Interviewer: How does a small protein grip a surface that mixes exposed hydrocarbon with charged, flexible loops? That is the problem at this site on an ATP-grasp domain-containing protein from the Terrabacteria group.

The target sequence is: MSYKNTFILISEDSPVESAVIPMSRKEKATIASIEYELIYNNPYKYTQDDVQFQTYVIKNEIESDQLDELREQFFSKPKACFRASPLVKKYGWGIHYNEEGKVSIYEMNSRPYHQFLHSDETTILKGMRSKRK

The starting minibinder, 77 residues long, is: GAAFLAVLYFYLRGYVDILAGLSLATSRRFFRRLARRARALRSLSGFPSDDASDEEFRRFLRRVERAAEEFERRYGR

Predicted complex (target, then binder):
């Protein structure tokens, strides 16, 4: 089940002091760059499941004539939530889920980021740490 | 024929939907790599060459979307 009305903060051990746009290396897209493109350019268009499945297809260049069935198979096993996303762990982007569970991202240190962090109506979670304690 | 093209465009509809949220550069790379493995796609009239302009590629994407919508109206559920 996806989160709703939830804001995921950057991880406590995030290595950046301001948001960084994840860039693809020349011929190789990364999970971070794909998630960034999908979410940043399409605020509140996609659910977490949408982004995860589309990233899977794009990153792995999946060839299938049955994408709807592939989606069902993909989600037949548990997936990590966006607390594990490189956007919150490494690149300084908080992730917000609206009432429909659709997502947008916001730069650390931005006004919307602070507004979510201090909102009484928003559930706050922290991004997962990159390094174990 | 037209029926063959309609079926081919219906197949591409799934990828057009997946790629709609991406940058043009990422979409072009994905279709180029997909076409390497599916020669029927490279033979498709209007399939953009590796050095096509961004506008030529956008026209191709719009053609795929329009053809898939027409196929869905005619043969879809």
């Amino acid at each position: 089940m996806s989160y709703k009305n939830t804001f995921i903060l950057i991880s406590e051990d995030s290595p950046v002091e301001s948001a960084v746009i994840p860039m693809s290396r020349k011929e190789k897209a990364t999970i971070a760059s794909i998630e960034y493109e999908l979410i940043y350019n399409n605020p509140y268009k996609y659910t977490q499941d949408d982004v995860q499945f589309q990233t899977y297809v794009i990153k792995n260049e999946i060839e299938s004539d049955q994408l709807d069935e592939l989606r069902e198979q993909f989600f037949s096993k548990p997936k990590a939530c966006f607390r594990a996303s490189p956007l919150v762990k490494k690149y300084g982007w908080g992730i917000h889920y609206n009432e429909e569970g659709k997502v947008s991202i916001y730069e650390m240190n931005s006004r919307p980021y602070h507004q979510f962090l201090h909102s009484d109506e928003t559930t706050i979670l922290k991004g997962m740490r990159s390094k174990r304690k | 024929g037209a029926a063959f093209l309609a079926v081919l465009y219906f197949y591409l509809r799934g990828y057009v939907d997946i790629l709609a949220g991406l940058s043009l550069a990422t979409s072009r790379r994905f279709f180029r790599r997909l076409a390497r493995r599916a020669r029927a796609l490279r033979s498709l009239s209007g399939f953009p060459s590796d050095d096509a302009s961004d506008e030529e590629f956008r026209r191709f994407l719009r053609r795929v979307e329009r053809a898939a919508e027409e196929f869905e109206r005619r043969y879809g559920r």

Designer: Its first two helices and the loop between them meet the target. All structures and outcomes here come from computation, not experiment.

Interviewer: Every change is in the binder. The first trial combines Ala20 to Leu, Arg29 to Lys and Leu34 to Asn. Ala20, in helix 1, has no steady partner. In helix 2, Arg29 forms a salt bridge with target Glu27, and Leu34 grazes target Glu63.

Designer: Computed binding goes down, so the starting design stays. The variant cannot be placed reliably, and no single change can be blamed.

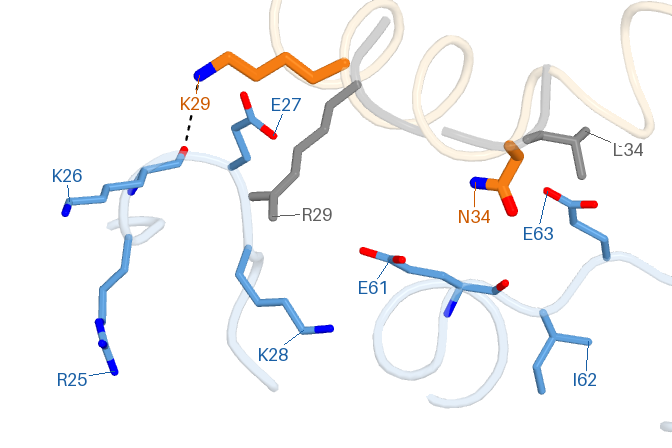
Arg29 to Lys and Leu34 to Asn near target Glu27 and Glu63, with old side chains gray, new ones orange and target residues blue. In every panel, a dashed line is a polar contact in that particular model; the discussion ignores those that don't recur across predictions.

Interviewer: What about Arg29 to Ala alone, removing that bridge and a hydrogen bond to target Glu27's backbone?

Designer: It is predicted to be beneficial and becomes the best design so far. Ala29 has no steady contact, but binder Gly21 gains a backbone hydrogen bond to target Tyr46. Perhaps the binder settles differently.

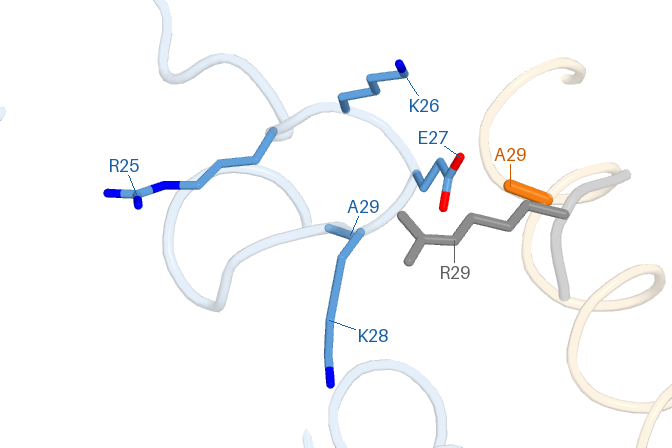
Arg29 to Ala beside target Arg25 through Ala29.

Interviewer: Next come Ser23 to Lys and Leu34 to Lys. Ser23, in the connecting loop, hydrogen-bonds to target Glu37, and Leu34 rests against target Glu63.

Designer: The pair is far inferior by the score and is dropped. No dependable pose emerges, so positive charge near these glutamates seems insufficient.

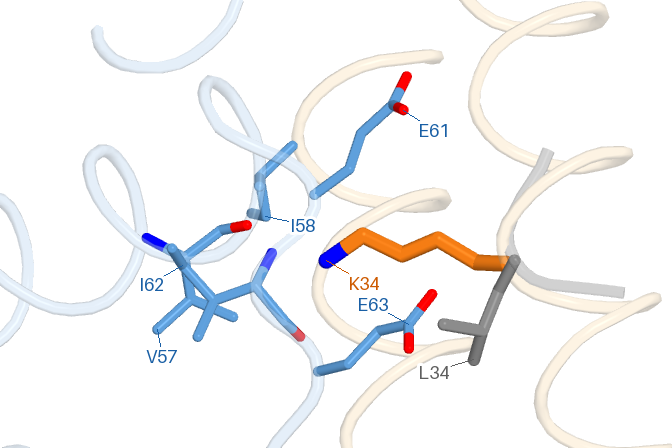
Leu34 to Lys, laid onto the earlier pose, near target Glu61 and Glu63.

Interviewer: And Arg33 to Tyr with Arg37 to Phe? Both helix 2 arginines form salt bridges with target Glu61, and Arg37 also reaches target Glu63.

Designer: Computed binding falls sharply, and neither is kept. The placement becomes uncertain, plausibly because neutral rings cannot balance this acidic patch.

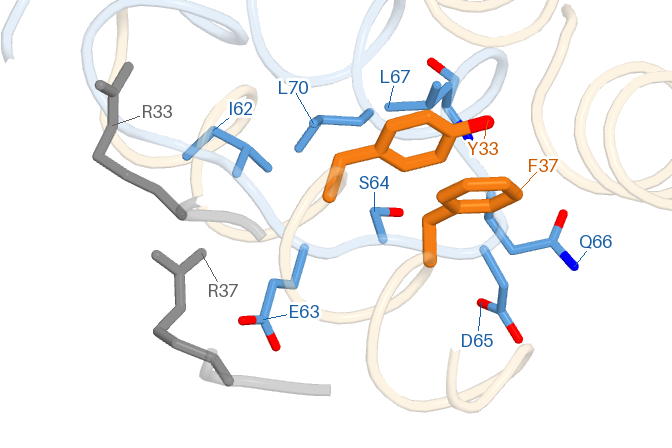
Arg33 to Tyr and Arg37 to Phe, laid onto the earlier pose, near target Ile62 through Leu67.

Interviewer: Take Ile18 to Ala with Phe30 to Leu. Ile18, in helix 1, lies against target Phe53, Gln54, Val57 and Ile58. Phe30, in helix 2, meets target Ile58 and Glu61.

Designer: Together they are predicted to be strongly deleterious and are discarded. There is no convincing complex, and the smaller side chains probably leave the hydrophobic patch poorly covered.

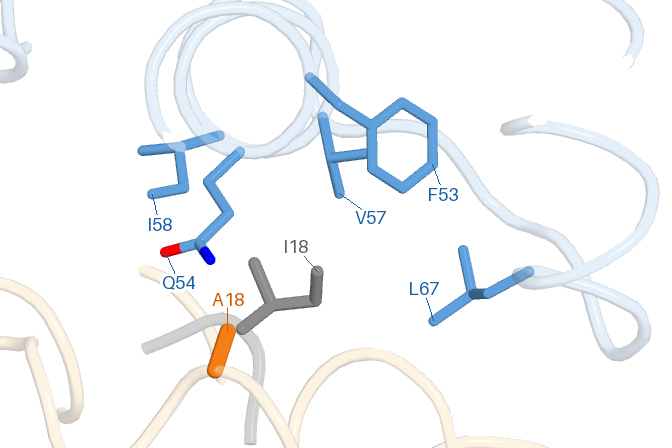
Ile18 to Ala, laid onto the earlier pose, by target Phe53, Gln54, Val57 and Ile58.

Interviewer: How about Gly21 to Ser with Phe31 to Leu? Gly21 ends helix 1, its backbone hydrogen-bonding to target Asn42 and Tyr46. Phe31, in helix 2, has no steady partner.

Designer: Computed binding goes up, and both carry forward. Ser21 keeps the Asn42 bond, and its side chain packs against and hydrogen-bonds to Tyr46. Leu31 stays out of contact. Serine is the likelier contributor, though it is not tested alone.

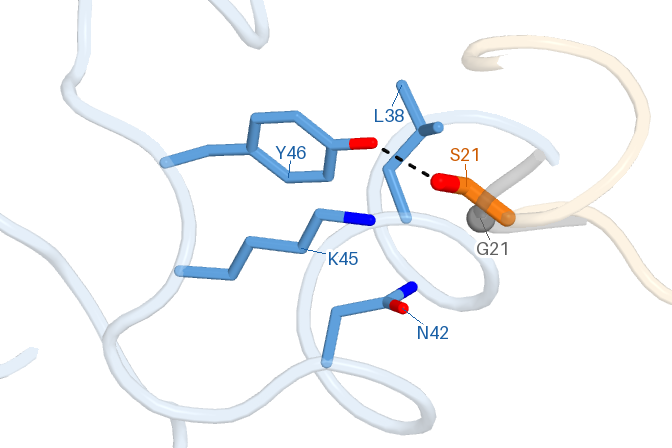
Gly21 to Ser among target Leu38, Asn42, Lys45 and Tyr46.

Interviewer: Now Tyr15 to Phe, in helix 1. The tyrosine touches target Val57 and Leu67 and hydrogen-bonds to the backbone of target Ile62 and Ser64.

Designer: It is far inferior by the score, with no trustworthy pose, so Tyr15 stays. Only a hydroxyl is missing, which suggests that those backbone bonds anchor the binder.

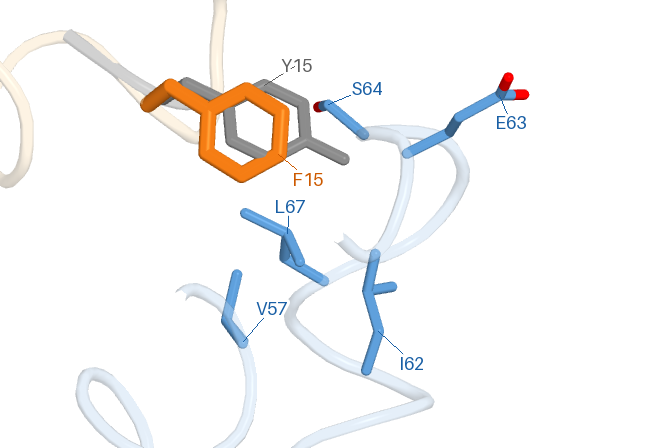
Tyr15 to Phe near target Val57, Ile62, Ser64 and Leu67.

Interviewer: Another trial joins Tyr11 to Phe, Leu24 to Pro and Ala29 to Arg. Tyr11, in helix 1, leans on target Ser64 and Asp65. The other two, in helix 2, lack steady contacts.

Designer: Computed binding drops steeply, and the set is rejected. Phe11 only brushes target Glu63, Pro24 has no partner, and Arg29 hydrogen-bonds to target Ser24 and touches Glu27. This trial cannot separate their effects.

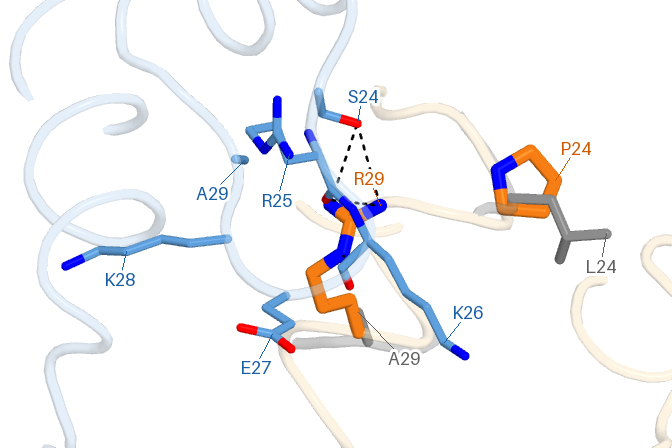
Ala29 to Arg and Leu24 to Pro, with target Ser24 through Ala29.

Interviewer: And Leu24 to Pro by itself, at that same noncontacting position?

Designer: It is predicted to be highly deleterious, so leucine remains. The binder no longer docks convincingly. Contacts don't explain this, but proline may distort the start of helix 2, and it could account for the preceding result.

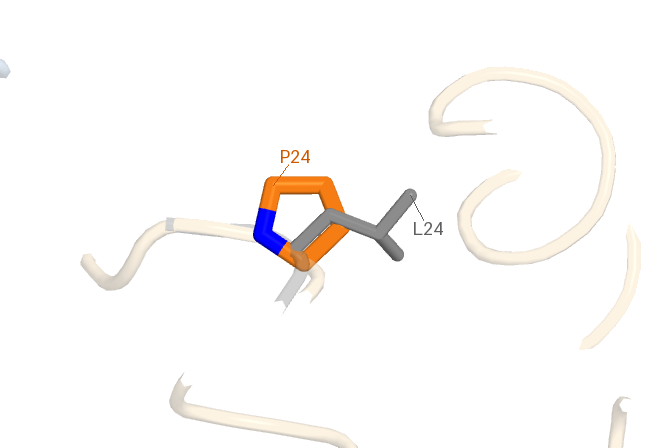
Leu24 to Pro, with no target residue close enough to draw.

Interviewer: What of Ala6 to Tyr with Tyr11 to Phe? Ala6, in helix 1, has no steady contact, while Tyr11 still meets target Ser64 and Asp65.

Designer: This pair is superior by the score and joins the best design so far. Phe11 keeps both contacts, so the hydroxyl looks dispensable. Tyr6 finds no partner, while binder Asp17 gains a salt bridge to target Lys45 and a hydrogen bond to Tyr46. Neither change can take sole credit.

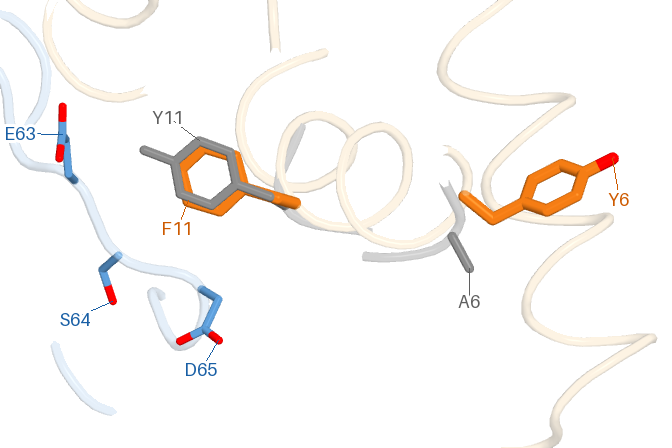
Tyr11 to Phe and Ala6 to Tyr, with target Glu63, Ser64 and Asp65.

Interviewer: Then come Ala29 to Arg, Ser45 to Pro and Glu65 to Arg. Ala29 now touches target Glu27. Ser45, in a loop, and Glu65, in helix 4, make no steady target contact.

Designer: Computed binding rises, and all three are kept. Arg29 lies against Glu27 and hydrogen-bonds to target Arg25's backbone, the other two stay out of contact, and Asp17's new bonds disappear. Since removing Arg29 helped earlier, either its value depends on context or the distant changes supply the gain.

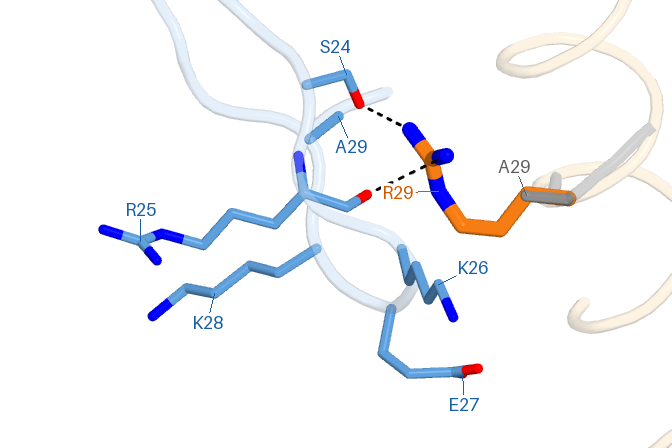
Ala29 to Arg near target Arg25 and Glu27.

Interviewer: Consider Leu22 to Ile, Arg33 to Tyr and Leu34 to Trp. Leu22, in the connecting loop, nestles against target Leu38 and Ile58. Arg33 bridges to target Glu27 and Glu61, and Leu34 touches target Glu63.

Designer: The combination is far inferior by the score and is set aside. Its pose is unresolved. Lost charge, altered branching or added bulk could each be responsible.

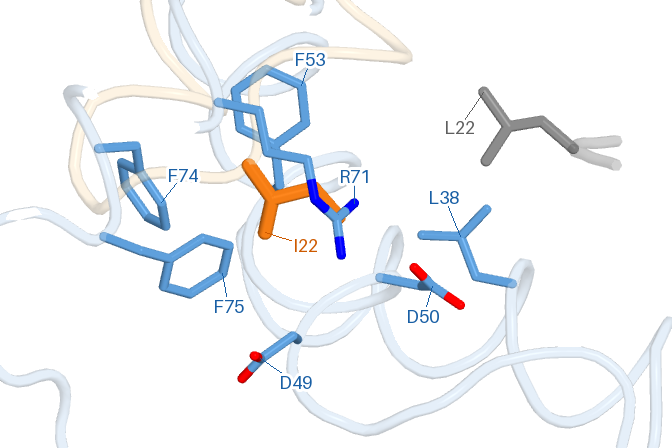
Leu22 to Ile, laid onto the earlier pose, near target Leu38 and Phe53.

Interviewer: And Phe11 to Val? The ring spans target Glu63, Ser64 and Asp65.

Designer: Computed binding goes down a long way, so Phe11 stays. Valine hardly reaches Ser64 and Asp65, and binder Phe30 loses contact with target Val57. Tyrosine and phenylalanine can both cover this loop, so size probably matters.

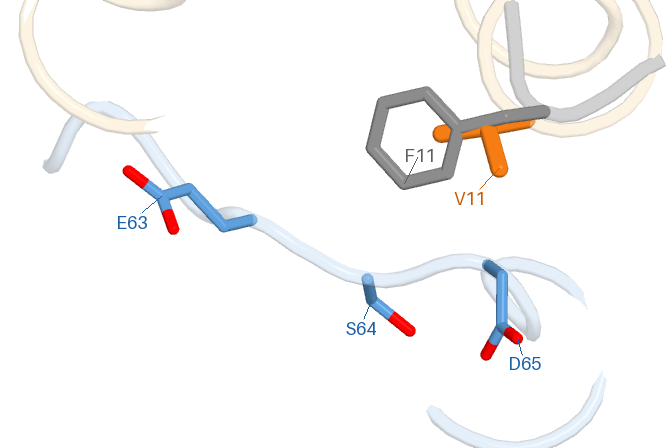
Phe11 to Val beside target Glu63, Ser64 and Asp65.

Interviewer: What happens with Phe30 to Tyr and Leu34 to Phe? Phe30 covers target Val57, Ile58 and Glu61, and Leu34 meets target Glu63.

Designer: They are predicted to be very deleterious and are not adopted. Tyr30 gains a hydrogen bond to target Ile62's backbone but loses Val57, while Phe34 still touches Glu63. The new bond may not repay the disturbed packing.

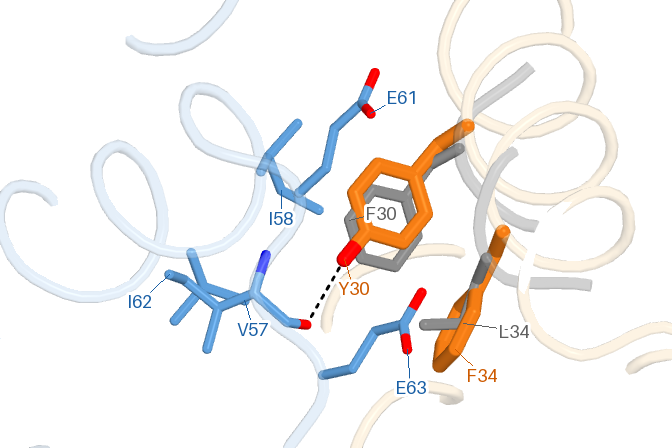
Phe30 to Tyr and Leu34 to Phe by target Val57, Ile58, Ile62 and Glu63.

Interviewer: Now Gly14 to Asp with Leu34 to Lys. Gly14, in helix 1, just brushes target Leu67, and Leu34 still rests on target Glu63.

Designer: By the score this is much inferior, and the best design so far stands. Asp14 presses against Leu67, and Lys34 scarcely reaches Glu63. Binder Phe11 loses target Ser64 and Asp65, and binder Arg37 loses its bridge to target Glu61. A carboxylate against leucine may be costly enough to shift the interface.

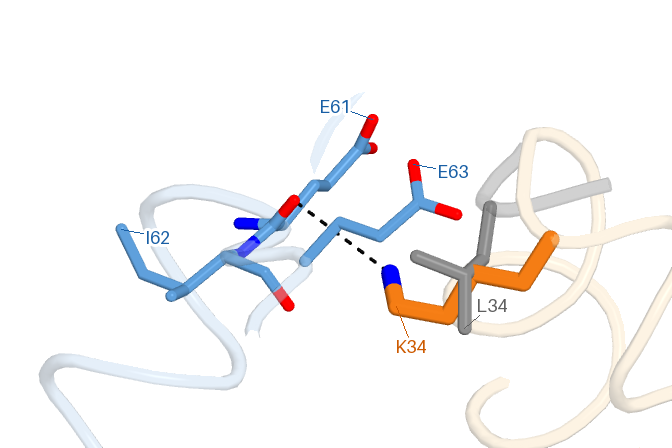
Leu34 to Lys near target Glu61, Ile62 and Glu63.

Interviewer: And Arg29 to Glu? The arginine bonds to target Arg25's backbone and lies along Glu27.

Designer: Computed binding falls heavily, so Arg29 is retained. Glu29 puts negative charge next to Glu27. Repulsion is the likely reason, since neutral alanine is tolerated here.

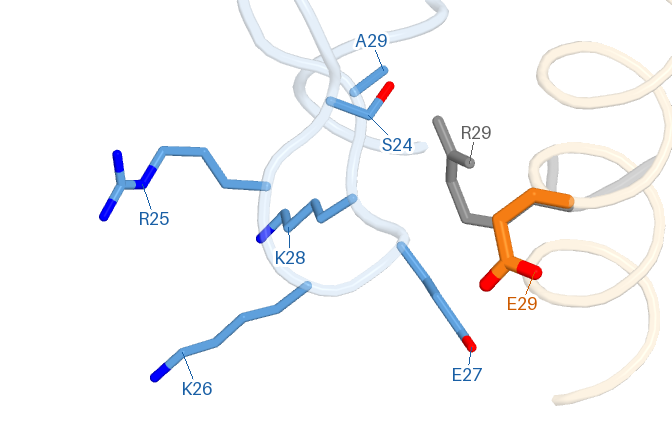
Arg29 to Glu near target Arg25 and Glu27.

Interviewer: Which design is best overall?

Designer: The one carrying Ala6 to Tyr, Tyr11 to Phe, Gly21 to Ser, Phe31 to Leu, Ser45 to Pro and Glu65 to Arg, with Arg29 restored. It is far superior to the start by the score, and its predicted interface is confident.

Its sequence is: GAAFLYVLYFFLRGYVDILASLSLATSRRFLRRLARRARALRSLPGFPSDDASDEEFRRFLRRVRRAAEEFERRYGR

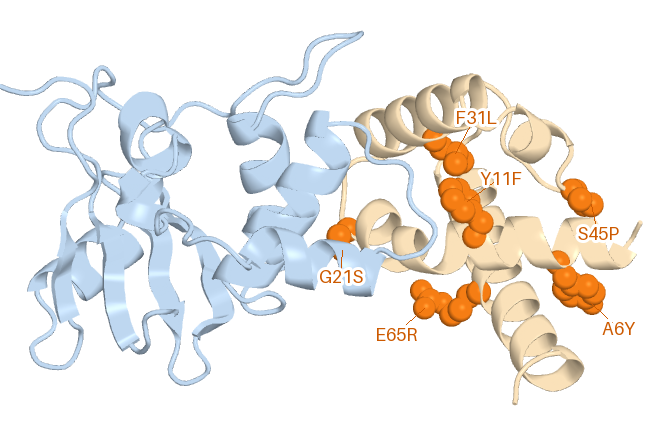
The final complex, with the target pale blue, the binder pale orange and side chains that differ from the start as orange spheres.

Interviewer: So what does this target want from a binder?

Designer: The predictions favor a hydrophobic center of binder Ile18, Leu22 and Phe30 over target Leu38, Val57 and Ile58. Beside it, they favor an aromatic ring at binder position 11 and tyrosine at 15, whose hydroxyl reaches the target's loop backbone. Small polar binder residues line the edge, with Ser21 at target Asn42 and Tyr46, and Ser23 and Thr26 at target Glu37. Binder Arg33 and Arg37 meet the acidic patch around target Glu61 and Glu63, with Leu34 alongside.

The clearest things to avoid in the binder are phenylalanine at 15, valine at 11, proline at 24 and glutamate at 29. Shrinking the hydrophobic center, swapping those arginines for rings and replacing Leu34 also look unfavorable, though that evidence comes only from combined changes.